# Designing a minibinder against ribose 5-phosphate isomerase B

The target was ribose 5-phosphate isomerase B from Alphaproteobacteria.

Target sequence: MTASNRIVLSSDHAAIQLRQAIATHIAAHGWVVVDIGPTTPESTHYPQHGEVAARLVASGDCRLGIILCGTGQGIMMAANKVKGIRCGVCADTFSARMIRQHNDANMLSLGARVVGEGLALDIVDAFLTARFEGGRHATRVEMIEALEG

Starting binder: QESVESLAYLAIRMFLRQAVESGDSTYIAMGYEIVKNMYAKAGVSESKAKKDFEIWAKALWKKFEAEKRARQ

A model of the two together, with the target as the first chain:
Amino acid sequence: MTASNRIVLSSDHAAIQLRQAIATHIAAHGWVVVDIGPTTPESTHYPQHGEVAARLVASGDCRLGIILCGTGQGIMMAANKVKGIRCGVCADTFSARMIRQHNDANMLSLGARVVGEGLALDIVDAFLTARFEGGRHATRVEMIEALEG
Amino acid sequence: QESVESLAYLAIRMFLRQAVESGDSTYIAMGYEIVKNMYAKAGVSESKAKKDFEIWAKALWKKFEAEKRARQ
């Protein structure tokens, strides 16, 4: 078996409540949560939170990561700078399933100002329960990885 | 099975590595906040969080500094 069932969670200050709801949800479904904060509304540097979450996934310390900001976009951009990371921002369950099944995404990004809690939990479930299908999709993932150098 | 201490150590290891690699001490402060918050959630005191973090951070800093110098 490769990585454990650890999932890293991180966000900026705008998404603390949604992140906490996700943490409770996935813990209840058997995941080991590595929540790297923040916990206060003080403004923080979302790129550093996204980066460290991404590095925990890239190193294999966490199997997957879920990161959040206001729209999900900025923290996703930061995570995608880390070699080996494939992060997608999703606002629907189909996209979340597809980035796992077809793109072997290892991180999900959510916008706390874009999705409500109920939809966010459904998106997380779709992301976590889907599995990479391999086959011809693996070739395209390898091409993406090659762009990193 | 996973103790709060082992999860906190796993998380802050990466923050300390980035503090050394980048030269940005903000990562150190972020690492401490993680240990404090994880311990608080598990009912463990801030004084223990501070003690554990200081011991770990000192050892991790020394280790990652040595690794960085070895690459130069």

All structures and binding effects described here were predicted computationally, not measured.

## The target helix and the binder loops

Step 1 made the replacements M14V+Q18H in the binder's first helix. Met14 lay against the target's Val52, Arg55 and Leu56, and Gln18 hydrogen-bonded to its Glu51 and Arg55. Predicted binding was weaker, so the starting design remained the baseline, the best design so far and the parent of the next variant. Val14 kept the same partners, whereas His18 held Glu51 but lost Arg55. Either replacement could have been responsible.

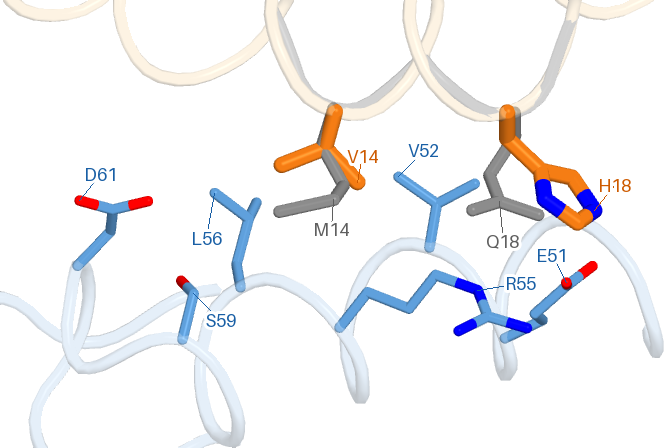
M14V+Q18H near target Glu51, Val52, Arg55 and Leu56, with old side chains gray, new ones orange and target residues blue. These views use one predicted model apiece and draw its polar contacts as dashes; a bond that most other predictions lack is treated as absent in the text.

Step 2, Y27Q, altered the second helix, where Tyr27 rested on the target's Gln48 and Val52 and hydrogen-bonded to Glu51. The variant came out far behind in the prediction. Gln27 found no lasting partner, and the hydrogen bond from binder Asn37 to target Thr39 disappeared. The ring probably supplied a broad surface that a flexible amide could not.

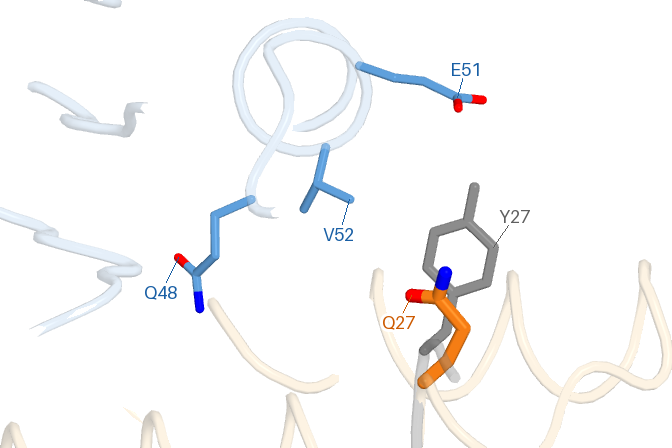
Y27Q beside target Gln48, Glu51 and Val52.

In step 3, E2Y+D24Q changed two loop residues: Glu2, salt-bridged to target Arg6, and Asp24, hydrogen-bonded to target Gln48. This was a poorer predicted binder. Gln24 preserved the hydrogen bond, while Tyr2 leaned on the target's Arg6 and Val32. The missing charge pair was a plausible cause, although neither replacement was tested alone.

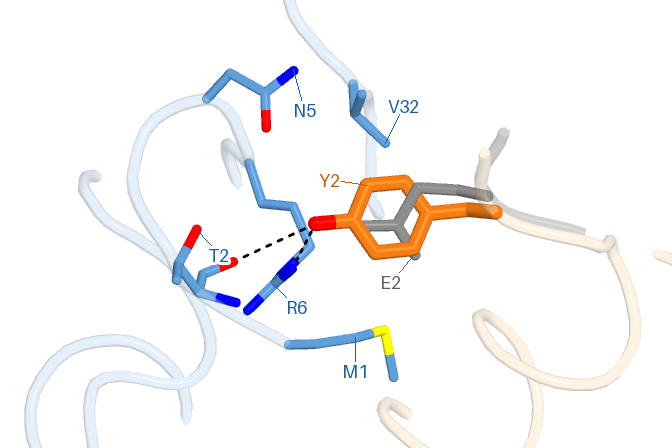
E2Y with target Arg6 and Val32.

Step 4, M14W, enlarged the side chain facing target Val52, Arg55 and Leu56. Predicted binding was about the same, and the baseline stood. Trp14 gave up Val52 but reached the target's Ser59 and hydrogen-bonded to its Asp61, so gains and losses may have cancelled.

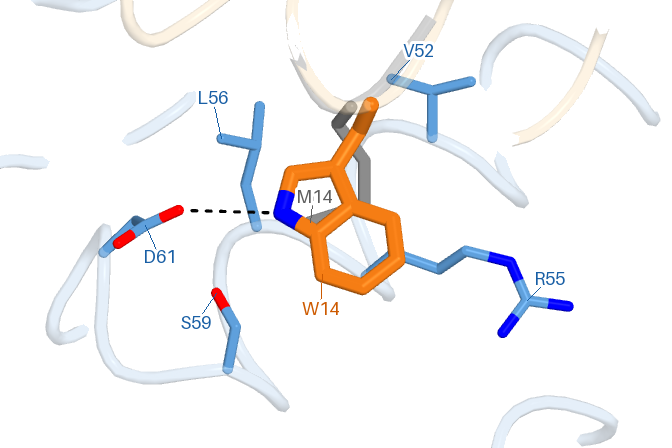
M14W among target Val52, Arg55, Leu56, Ser59 and Asp61.

## Around the target's Ile36 and Arg6

Step 5, D24L+I34W, replaced the aspartate bonded to target Gln48 and the isoleucine touching target Ile36. Predicted binding was much weaker. Leu24 only grazed Gln48, while Trp34 spread across the target's Val34, Asp35 and Ile36. The lost hydrogen bond, the added bulk or both may have outweighed this wider contact.

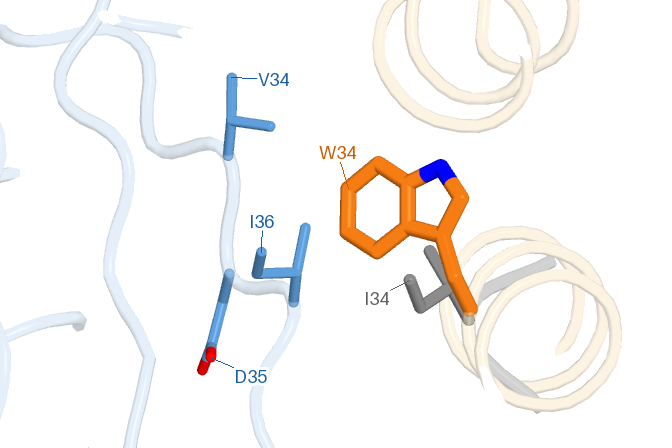
I34W next to target Val34, Asp35 and Ile36.

Step 6 introduced A11K+F15I. Ala11 brushed the target's Val34 and Ile36, and Phe15 sat against its Ile36 and Val52. The result was a far poorer predicted binder. It could not be placed reliably on the target, so its contacts offered no explanation. A long, charged lysine might have suited this nonpolar patch badly, or the aromatic ring might have been missed.

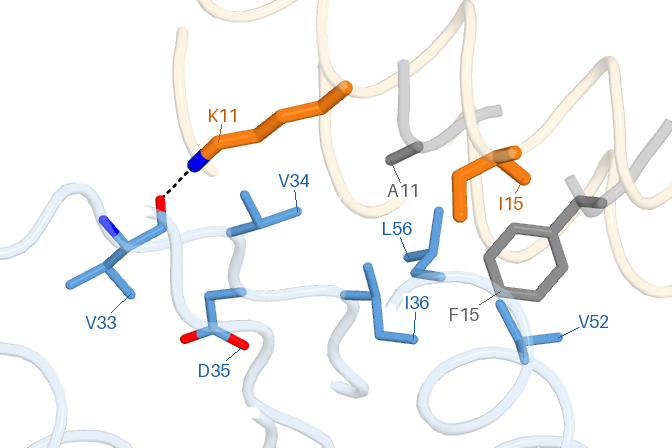
A11K+F15I with target Val34, Ile36, Val52 and Leu56.

Step 7, L10E, put an acid in place of the leucine lying against target Arg6 and Asp61. The design fell far behind in the prediction. Glu10 made no stable contact, and the binder shifted on the target. Loss of nonpolar surface and repulsion from Asp61 were both likely contributors.

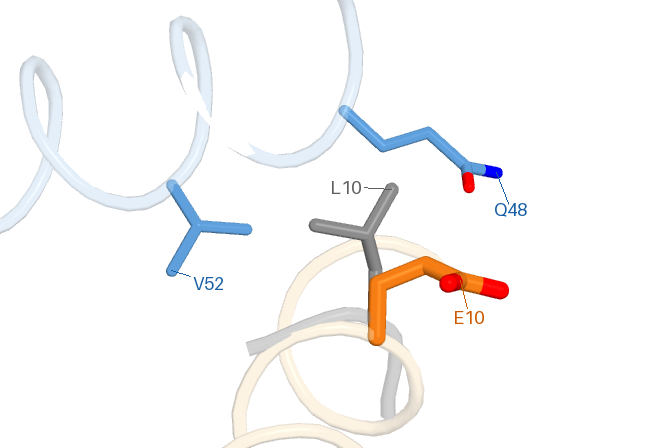
L10E with target Gln48 and Val52, the old binder superimposed on the new pose.

## Binder position 18 and the surrounding interface

Step 8, Q18Y, exchanged only the glutamine bonded to target Glu51 and Arg55. Predicted binding weakened. Tyr18 lay against Arg55 but formed neither hydrogen bond, and its ring apparently offered too little in return.

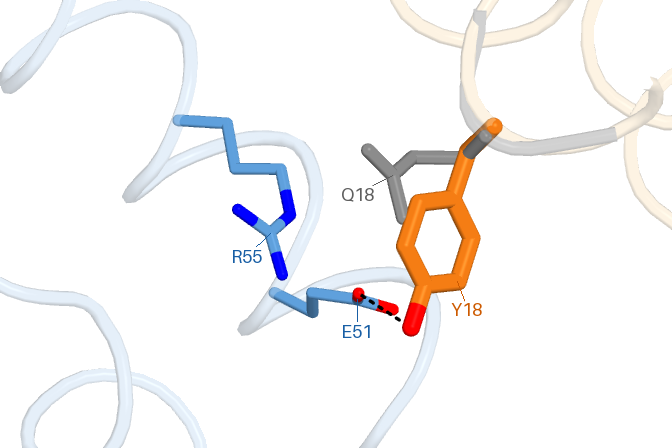
Q18Y beside target Glu51 and Arg55.

In step 9, E2G+T26F replaced the glutamate paired with target Arg6 and a threonine that skimmed target Gln48. This made a much poorer predicted binder. Phe26 settled against Gln48, but Gly2 had no steady partner. Losing the salt bridge may have mattered, though the phenylalanine could have carried its own cost.

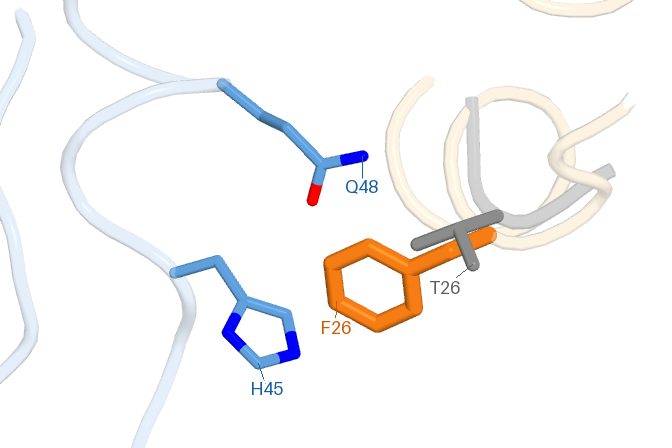
T26F near target His45 and Gln48.

Step 10, Q18I, again replaced the glutamine that hydrogen-bonded to target Glu51 and Arg55. Predicted binding was stronger, and this variant became the baseline. Ile18 made no hydrogen bonds, but it touched both residues and also target Val52. A compact, branched side chain probably fitted the valine and the carbon stems of the charged residues better than glutamine or tyrosine had. Charged residues can offer useful nonpolar surface.

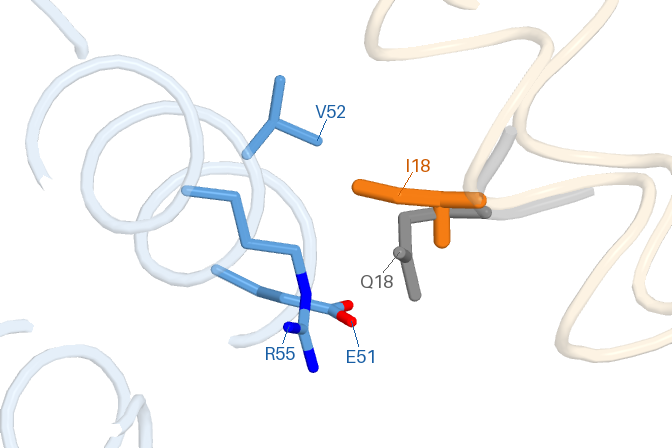
Q18I beside target Glu51, Val52 and Arg55.

Step 11 added Y27H+I34Q to the Ile18 baseline. Tyr27 engaged the target's Gln48, Glu51 and Val52, and Ile34 met its Ile36. The prediction put the variant far behind. No reliable binding arrangement emerged from which to read new contacts. Both replacements increased polarity, and the result was consistent with step 2, but their effects could not be separated.

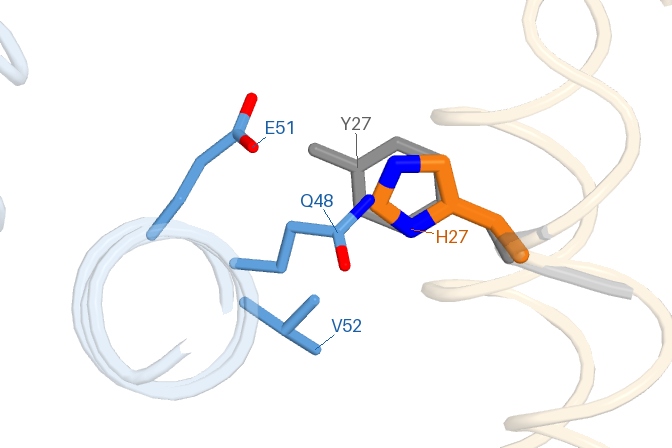
Y27H with target Gln48, Glu51 and Val52, the variant superimposed on the earlier design's pose.

Step 12, E2L+R13L, changed Glu2 and Arg13, which formed salt bridges with target Arg6 and Asp61, respectively. Predicted binding became much weaker. Leu2 scarcely reached Arg6, and Leu13 held no lasting contact. Unlike position 18, at least one of these sites seemed to need its polar interaction.

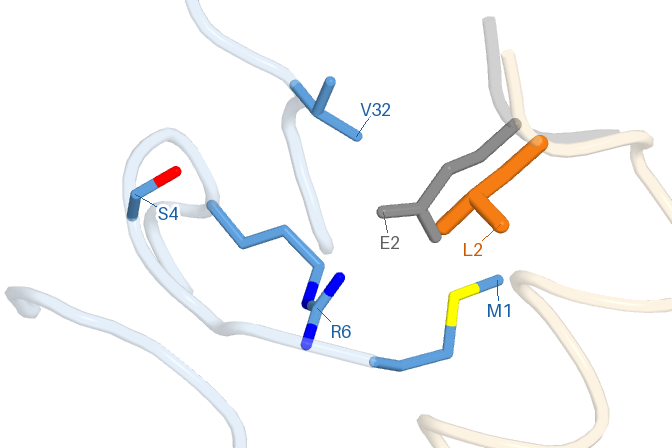
E2L with target Met1, Ser4, Arg6 and Val32.

Step 13 made I18V+K41Y. Ile18 lay across target Glu51, Val52 and Arg55, and Lys41 paired with target Asp35 in this baseline. The variant came out roughly level in the prediction and was not kept. Val18 touched the same residues only lightly, and Tyr41 had no steady partner. The contacts did not explain why these losses were tolerated.

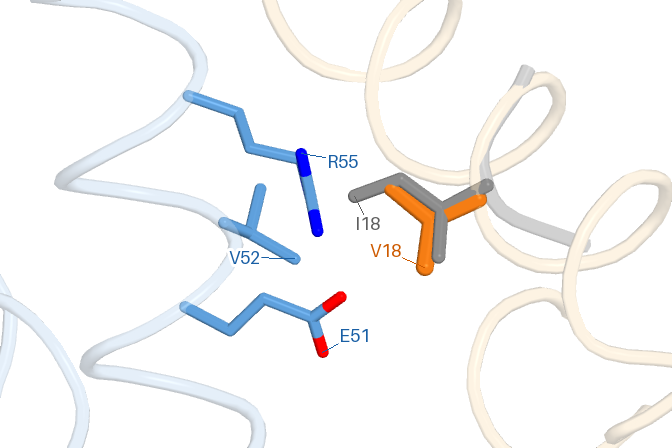
I18V beside target Glu51, Val52 and Arg55.

Step 14, I18E+M30Y, replaced the same isoleucine along with Met30, which rested on target Gln48 and His49. The outcome was a far poorer predicted binder. Glu18 formed a salt bridge with target Arg55 but sat close to the negative Glu51, and Tyr30 met target Tyr46 instead of the methionine's partners. Charge repulsion, rearranged packing or both could have accounted for this.

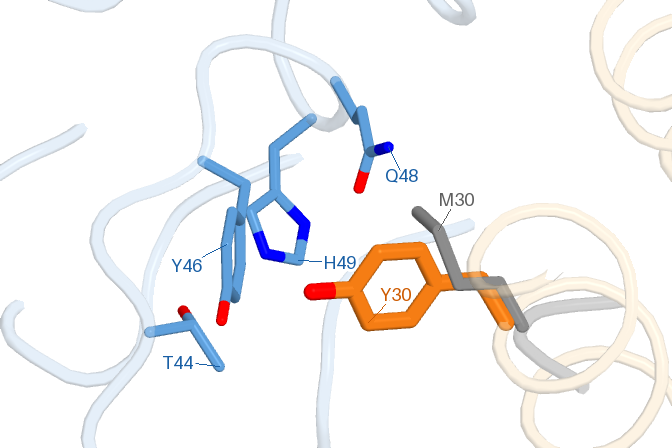
M30Y among target Thr44, Tyr46, Gln48 and His49.

## Along the target's strands and adjoining loops

Step 15, L10I+I34A, altered Leu10, which lay against target Arg6 and Asp61, and Ile34, which touched target Ile36. The variant came out ahead in the prediction, and both replacements joined Ile18 in the baseline. Ile10 and Ala34 kept the same partners, while binder Met14 lost target Val52, so the contacts gave no clear explanation. A subtly better fit at either position was possible.

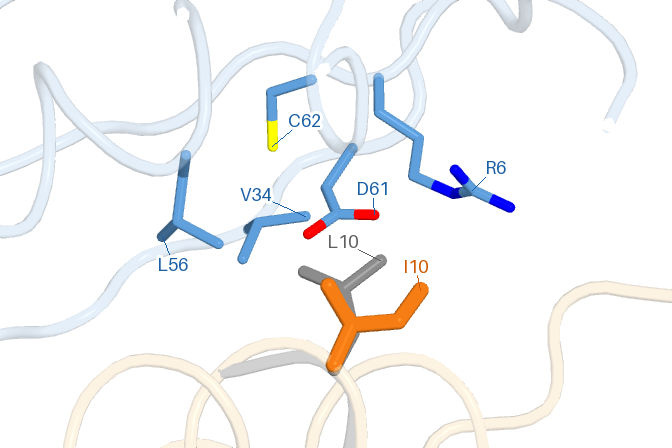
L10I with target Arg6, Val34, Leu56 and Asp61.

Step 16, S6M, lengthened a first-helix serine that had no consistent target contact. Predicted binding hardly changed, and the baseline kept its serine. Met6 reached the target's Met1, while the salt bridge from binder Lys41 to target Asp35 disappeared. Contact with a chain end, which is often mobile, probably added little.

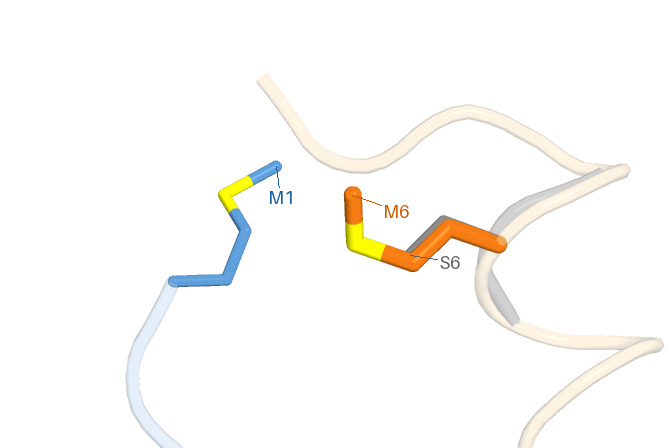
S6M next to target Met1.

In step 17, R13K+A34Y replaced the arginine paired with target Asp61 and the alanine against target Ile36. Predicted binding was weaker. Lys13 failed to hold the salt bridge despite its positive charge, and Tyr34 covered the target's Val34, Asp35 and Ile36. Lysine's shorter reach may have been at fault, or the bulk at position 34, as suspected in step 5.

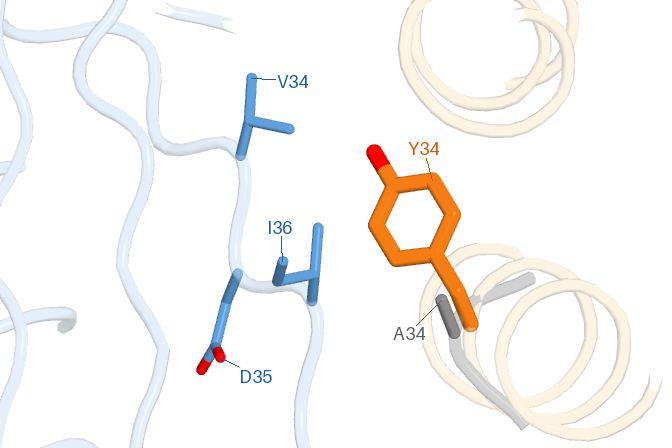
A34Y next to target Val34, Asp35 and Ile36.

Step 18, E2D, shortened the glutamate that lay along target Arg6 and formed a salt bridge with it. This was about as good a predicted binder as the baseline, which was retained. Asp2 kept the salt bridge and touched target Val32, suggesting that charge mattered more than length here.

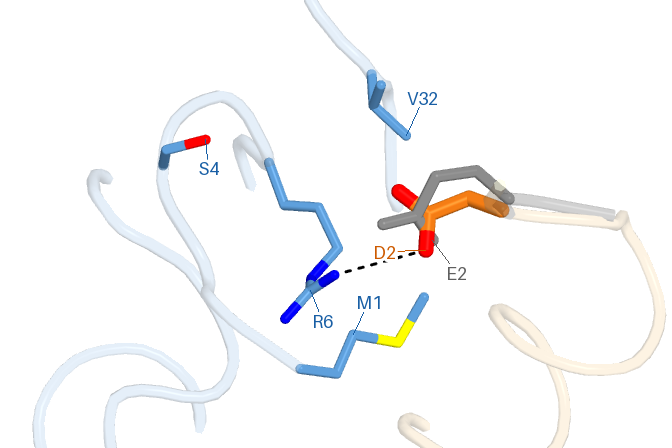
E2D with target Met1, Ser4, Arg6 and Val32.

## The whole interface

The best design was that of step 15, carrying L10I+Q18I+I34A. Its predicted binding was much stronger than that of the start, and its interface was modelled with confidence.

Final binder: QESVESLAYIAIRMFLRIAVESGDSTYIAMGYEAVKNMYAKAGVSESKAKKDFEIWAKALWKKFEAEKRARQ

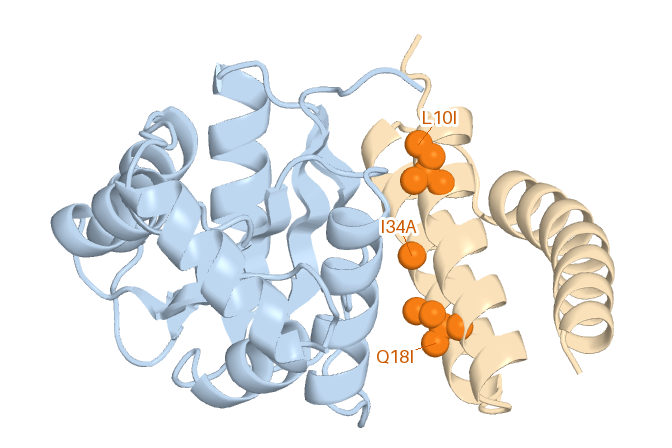
The final complex, with the target pale blue, the binder pale orange and the side chains of L10I+Q18I+I34A as orange spheres.

The predictions favored a largely nonpolar binder surface against the target helix spanning Gln48 to Leu56. Single replacements gave the clearest evidence, supporting a compact hydrophobic residue at binder position 18, tyrosine at 27 and, beside target Arg6 and Asp61, an aliphatic residue at 10. Binder Phe15, Met30 and a small Ala34 belonged to the favored surface too, but were tested only in combinations. Position 14 accepted methionine or tryptophan.

Around this surface, paired replacements suggested keeping an acid at binder position 2 for target Arg6, arginine at 13 for target Asp61, and a hydrogen-bonding residue at 24 for target Gln48. The salt bridge from binder Lys41 appeared dispensable. The predictions argued against glutamate at 10, tyrosine at 18 and glutamine at 27, and less directly against lysine at 11, an acid at 18 and large aromatic rings at 34.